Nanobody variants against a DjlA N-terminal domain protein

A lone tryptophan near the C-terminus marked a mostly helical site of hydrophobic and charged residues on the target, a co-chaperone DjlA N-terminal domain-containing protein from Fulvivirga. The structures and binding outcomes here were all model predictions, and experiments might show otherwise.

Target sequence: MSDLIRNIKLEHFINLVSVAFADGFIEDVERECLEERAIELGLLPEQIMSVMANIENLEFIVPELSEAKEEQLADVVFMSMVDGNIEEKEYLLCLNIAERLELKKSDLDEVIALTKRLWSRNN

Starting nanobody (VHH) sequence: ELQLVESGGGLVQAGGSLTVSCAASGDTFSNFANGWSRQAPGKERELVAEIDTDGGTLYADTVKGRFTISRDNAKNTLYLQMNSLKPEDTAMYYCAALRRSDSRLVFHWGQGTQVTVSG

Co-folded model of the target and the binder:
Amino acid sequence: MSDLIRNIKLEHFINLVSVAFADGFIEDVERECLEERAIELGLLPEQIMSVMANIENLEFIVPELSEAKEEQLADVVFMSMVDGNIEEKEYLLCLNIAERLELKKSDLDEVIALTKRLWSRNN
Amino acid sequence: ELQLVESGGGLVQAGGSLTVSCAASGDTFSNFANGWSRQAPGKERELVAEIDTDGGTLYADTVKGRFTISRDNAKNTLYLQMNSLKPEDTAMYYCAALRRSDSRLVFHWGQGTQVTVSG
Repeated sequence: MSDLIRNIKLEHFINLVSVAFADGFIEDVERECLEERAIELGLLPEQIMSVMANIENLEFIVPELSEAKEEQLADVVFMSMVDGNIEEKEYLLCLNIAERLELKKSDLDEVIALTKRLWSRNN
Repeated sequence: ELQLVESGGGLVQAGGSLTVSCAASGDTFSNFANGWSRQAPGKERELVAEIDTDGGTLYADTVKGRFTISRDNAKNTLYLQMNSLKPEDTAMYYCAALRRSDSRLVFHWGQGTQVTVSG
């Protein structure tokens, strides 16, 4: 059971890294977020190093569980926001990811709208 | 783990009123932003009402003045009061909860409750 849960969390991390690397590099802000998420997910250092060493060959893994899809979409939106806003380039990337997760634009727009409510209060 | 269960849907005549509820278990609504969305057959999901952590509200133009979102943190329950209902309000209604947890967002949708407005 714990190995299955860890594998699901590894898939989640692979997807986050795949999204962050979409344009061929990882920005410092994205790297910091990825490192924090890896720790929160409970990944072993060797797993983190292995994913990062193979970054150019990572393939996006569509989760089977709805809850995992929701979690991944929220994480992508959070990584993409600056001061509670998403620029057009990042929005199009989030939309691509939502479609890969078998979700719709309206699902993404809802997550963004609610996330803005949190960011505006924390400003 | 947070679980959301909607209730209170049903059949109502045009012009009538209905309140739907969303009960949370496994976590509390404190520090969450919440929303109600709806999906009519063959249409995309539409976010109709939002309430932030401090109680500030926002509504879609299609429901403004008719719908009221509220949250009772003591009962861990979100509400949507729907007045002056129209056939166009017929949809599955979903609640959503979102909060920040350190380096990630925690986001959940409920399973939905059907509202049908006849006439």

Residues were numbered sequentially along each chain, not by an antibody scheme. Each variant was made from and compared with the parent, the best design up to that point.

Variant 1. L98D+R100L changed two CDR3 residues: L98, which lay against target L114, T115 and L118, and R100, which rested on target F78. The model rated the variant less likely to bind than the start. It had no reliable pose, though a carboxylate among the target's leucines was a plausible penalty.

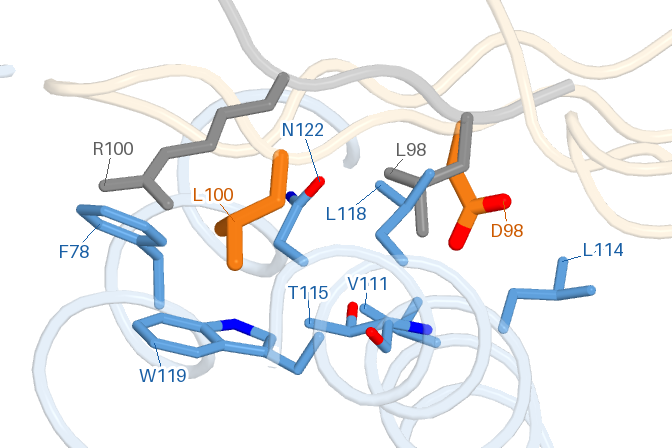
L98D+R100L overlaid on the parent's pose, with old side chains gray, new ones orange and target residues, including F78, L114 and L118, blue. Each close-up shows one of several predicted models, with close polar atoms joined by dashes; the discussion ignores those that don't recur across predictions.

Variant 2. L98F+S103N replaced the same leucine and CDR3 S103, a hydrogen-bond partner of target E40. Predicted binding was less likely, and the start remained the parent. The nanobody could not be placed with confidence, so crowding by the phenyl ring was only a possibility.

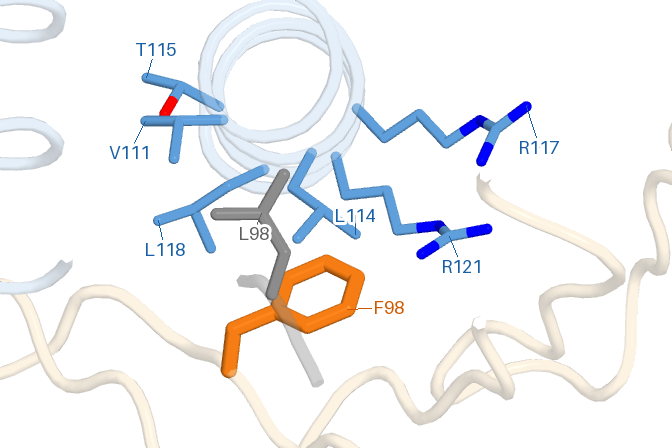
L98F beside target L114, T115 and L118.

Variant 3. L98A+S101T shortened that leucine and altered CDR3 S101, which grazed target E40. This design was far more likely to bind, by the model, and became the parent. A98 kept only target L114, and T101 brushed F78. Binder R100 moved from target F78 to L118 and W119, while binder L105 gained V77. A smaller residue 98 may have let the loop settle differently, but neither substitution was tested alone.

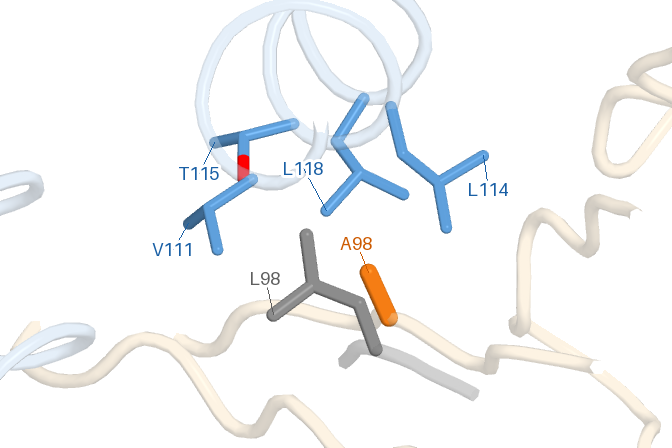
L98A with target V111, L114, T115 and L118.

Variant 4. D52E+R99G lengthened CDR2 D52, salt-bridged to target R117, and removed the side chain of CDR3 R99, which skimmed target L118. The prediction made binding far less likely. No dependable pose emerged; a misplaced carboxylate or a loop loosened by glycine could have been responsible.

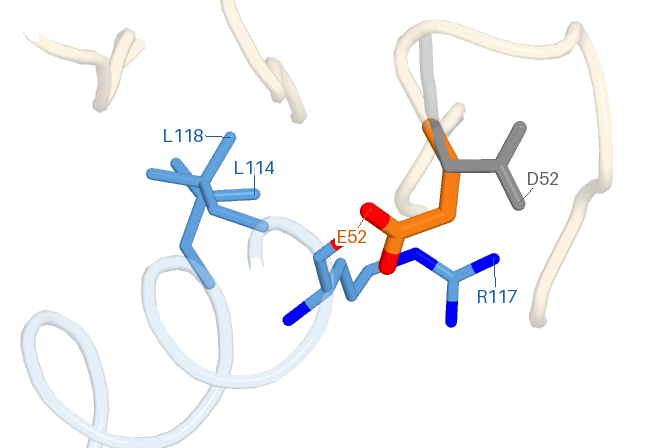
D52E on the parent's pose, near target L114, R117 and L118.

Variant 5. L58R+R104V replaced CDR2 L58, lightly touching target R117, and CDR3 R104, then at the fringe of target E40, D75 and F78. By the model, the pair was far less likely to bind. Its pose was uncertain, but adding positive charge near R117 and removing it near two acids may both have hurt.

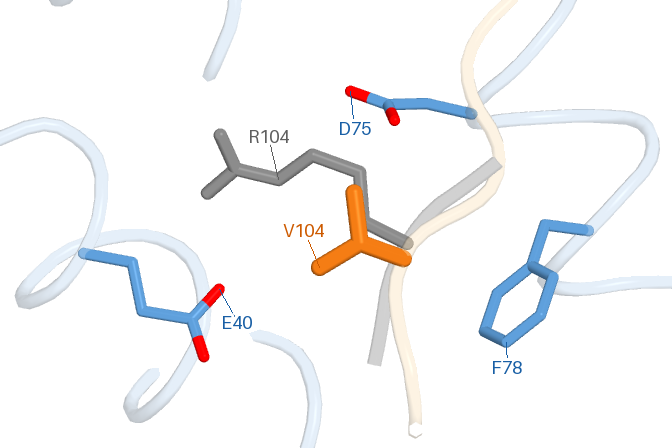
R104V on the parent's pose, with target E40, D75 and F78.

Variant 6. R100L+F107R exchanged charged and hydrophobic character at two CDR3 positions. R100 had contacted target L118 and W119, hydrogen-bonding to the L118 backbone, and F107 had covered target V111 and L114. The model judged the variant more likely to bind, and both substitutions were carried forward. In a shifted pose, L100 nestled against target F78, L118 and W119, while R107 kept L114 and formed a salt bridge with E110. Binder D52 paired with target R121, and binder L58 met R117. Framework S37 lost its hydrogen bond to target E110, and framework R45 its salt bridges to D107 and E110. Matching leucine to a hydrophobic patch and arginine to an acid probably outweighed those losses.

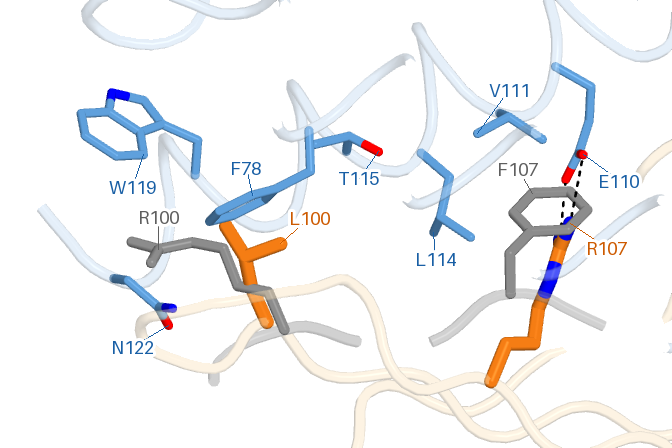
R100L+F107R among target F78, E110, L114 and W119.

Variant 7. A98I+T101D enlarged the alanine on target L114 and put a charge in place of the threonine brushing target F78. Binding became far less likely in the model, with no trustworthy pose. Renewed bulk at 98 fitted the earlier pattern, although aspartate beside an aromatic ring could also have been costly.

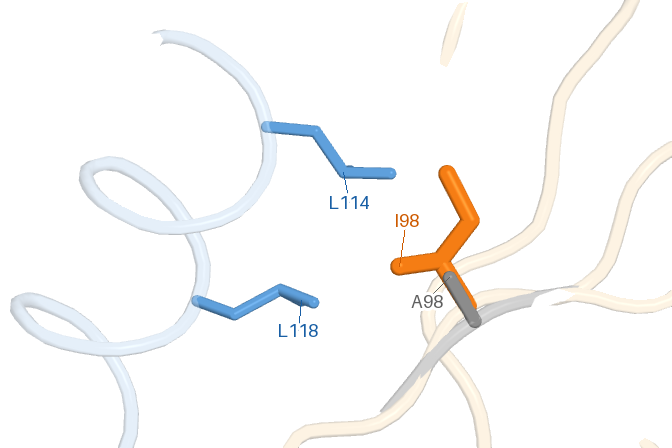
A98I on the parent's pose, next to target L114 and L118.

Variant 8. L100W+R107F put aromatic rings in place of the leucine on target F78, L118 and W119 and the arginine paired with target E110. The result was computed to be far less likely to bind. W100 kept the leucine's partners and added T115, while F107 returned to V111 and L114. The pose shifted, restoring the bond from binder S37 to E110 but separating binder D52 from R121 and L58 from R117. The added packing apparently did not repay two lost salt bridges.

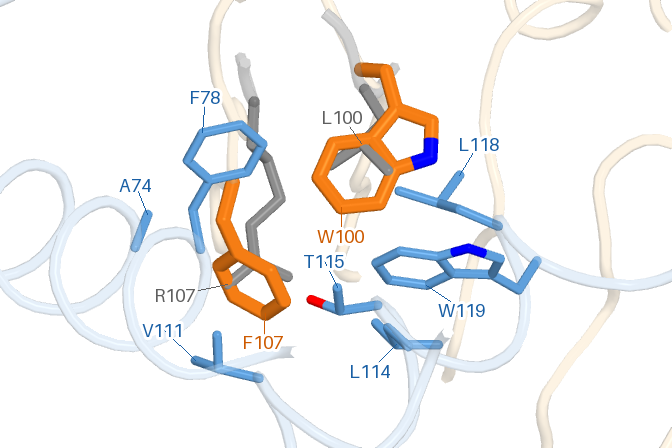
L100W+R107F with target F78, V111, L114, L118 and W119.

Variant 9. D52W+A98T replaced the aspartate paired with target R121 and the alanine on target L114. The model found this variant less likely to bind. W52 still lay against R121, T98 still touched L114, and binder D54 took up a salt bridge to R121. That substitute pairing may have partly offset the lost charge or the extra bulk at 98.

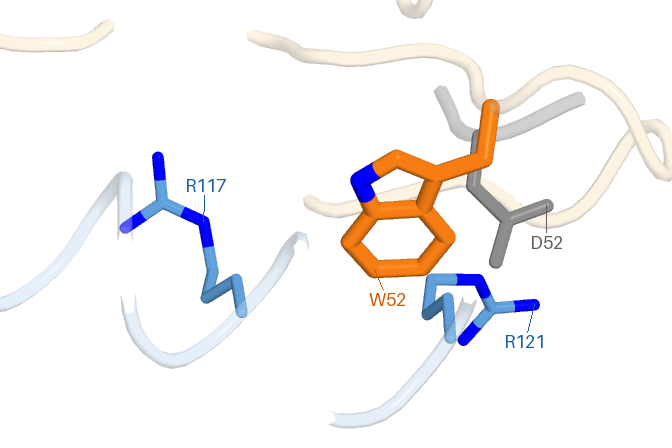
D52W beside target R117 and R121.

Variant 10. L100Y+R107K again changed the leucine in the target's W119 patch and the arginine on target E110 and L114. Modelled binding was far less likely, and no firm pose was found. Tyrosine may have been too large or polar, or lysine a poor replacement for arginine's flat, hydrogen-bonding guanidinium group.

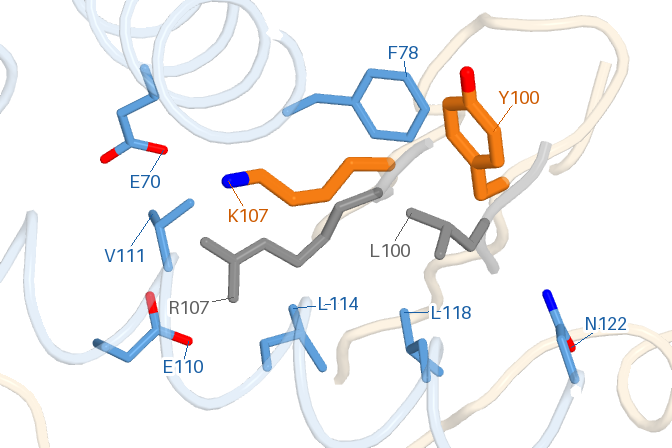
L100Y+R107K on the parent's pose, near target F78, E110, L114 and L118.

Variant 11. E50Q+R104W neutralized CDR2 E50, which bridged target R117 and R121, and binder R104, now paired with target E40 beside the like-charged R37. This left the nanobody far less likely to bind, according to the model. Without a reliable pose, the removal of salt bridges from both loops was only a likely explanation.

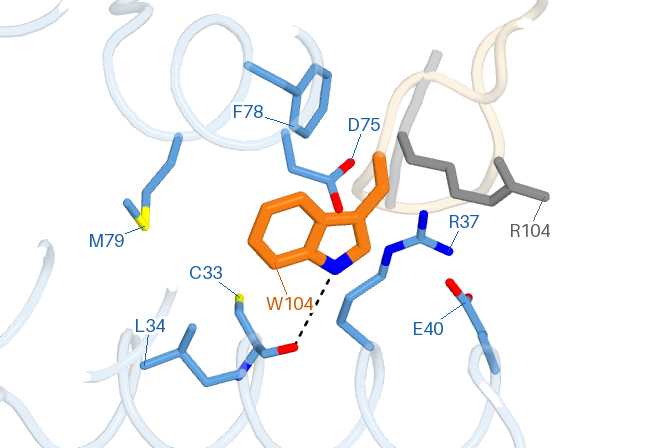
R104W among target R37, E40, D75 and F78.

Variant 12. E50D+R99H shortened the same glutamate and replaced the arginine skimming target L118. The model scored it far less likely to bind than the parent. D50 held target R117 but not R121, and binder L58 left R117, although binder R45 gained a salt bridge to E70 and binder T53 met R121. Glutamate's reach may have mattered, but these modest changes did not fully explain so large a drop.

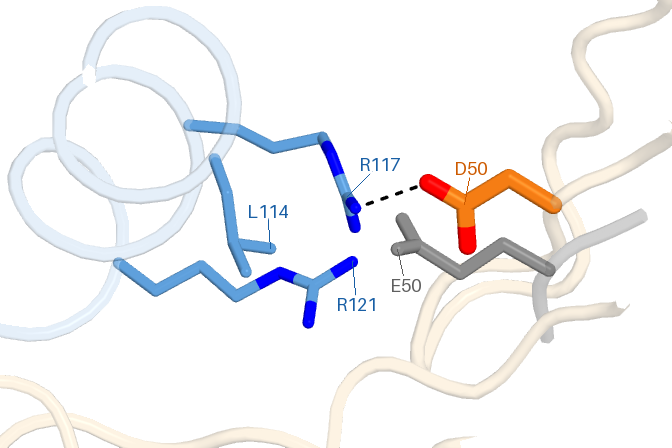
E50D with target L114, R117 and R121.

Variant 13. N34M+S103H altered CDR1 N34, which had no consistent target contact, and the serine hydrogen-bonded to target E40. Predicted to be more likely to bind, it became the parent. H103 kept the hydrogen bond and spread across target C33, E36, R37 and E40. Binder R104 gained packing against E40, and framework R45 paired with target E70. The ring's wider coverage was a plausible cause, although M34, still without a steady contact, could have helped indirectly.

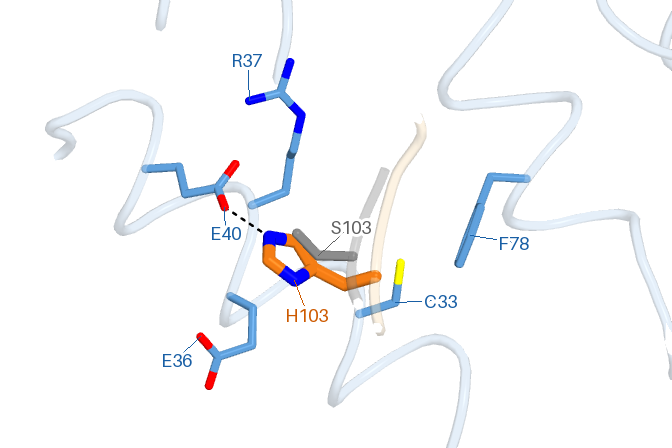
S103H beside target C33, E36, R37 and E40.

Variant 14. L105I+R107G changed CDR3 L105, seated on target A74 and L114, and the arginine on target E110 and L114. The variant came out far less likely to bind in the model, with no settled pose. Glycine could supply neither the salt bridge nor the packing, and isoleucine's branching may have added strain.

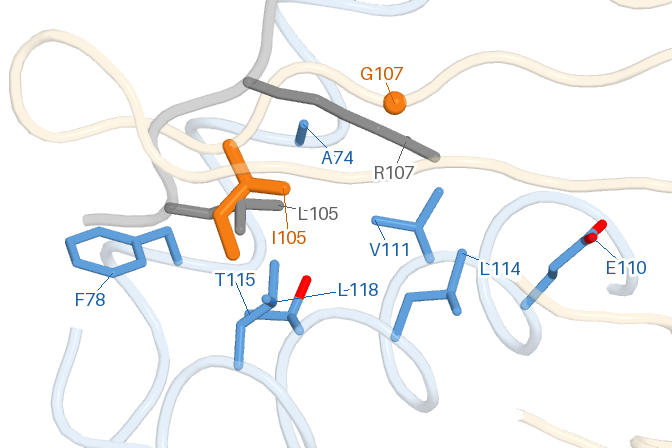
L105I+R107G with target A74, E110 and L114.

Variant 15. L100D+R107L made the leucine on target F78, L118 and W119 acidic and the arginine at target E110 hydrophobic. By the model, binding was far less likely. The pose was unresolved, but charge in the hydrophobic patch and a lost partner for E110 were both probable costs.

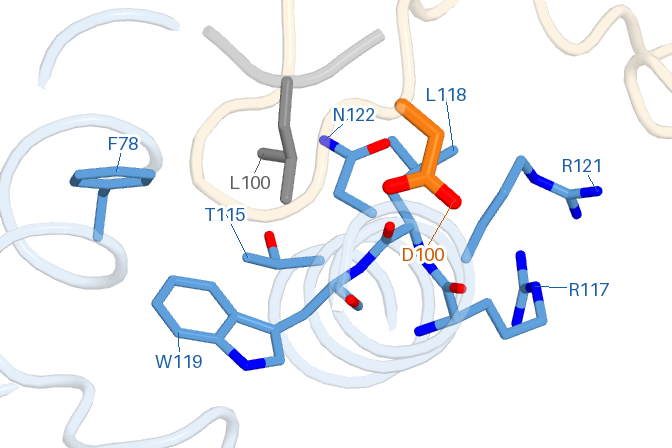
L100D on the parent's pose, near target F78, L118 and W119.

Variant 13 was the best design overall, far more likely to bind than the start, by the model. It carried N34M+L98A+R100L+S101T+S103H+F107R.

Final sequence: ELQLVESGGGLVQAGGSLTVSCAASGDTFSNFAMGWSRQAPGKERELVAEIDTDGGTLYADTVKGRFTISRDNAKNTLYLQMNSLKPEDTAMYYCAAARLTDHRLVRHWGQGTQVTVSG

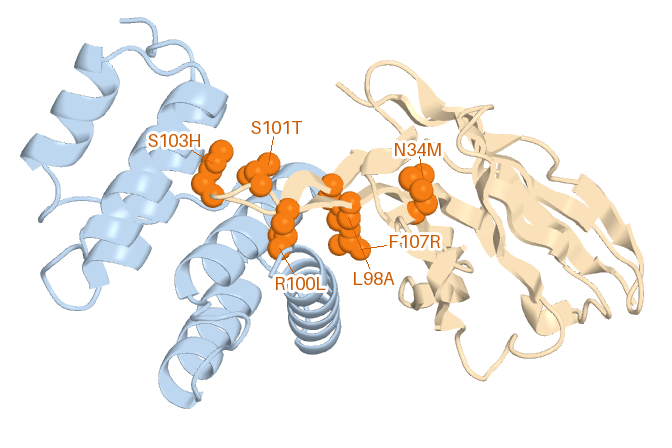
The final complex, with the target pale blue, the binder pale orange and side chains differing from the start as orange spheres.

Because substitutions came in pairs, preferences at single positions remained inferences. The predictions favored a compact hydrophobic center in CDR3: alanine at 98 against target L114, leucine at 100 against F78, L118 and W119, and leucine at 105 against A74 and L114. Around it they favored complementary polar groups, with binder R107 facing target E110, binder H103 and R104 facing E40, and the CDR2 acids E50, D52 and D54 facing R117 and R121. Framework E44 and R45 added salt bridges to target K104 and E70, respectively. The predictions disfavored variants with bulk or charge at 98, an aromatic or acidic residue at 100, a replacement for arginine at 104 or 107, or a change in the length or charge of the acids at 50 and 52.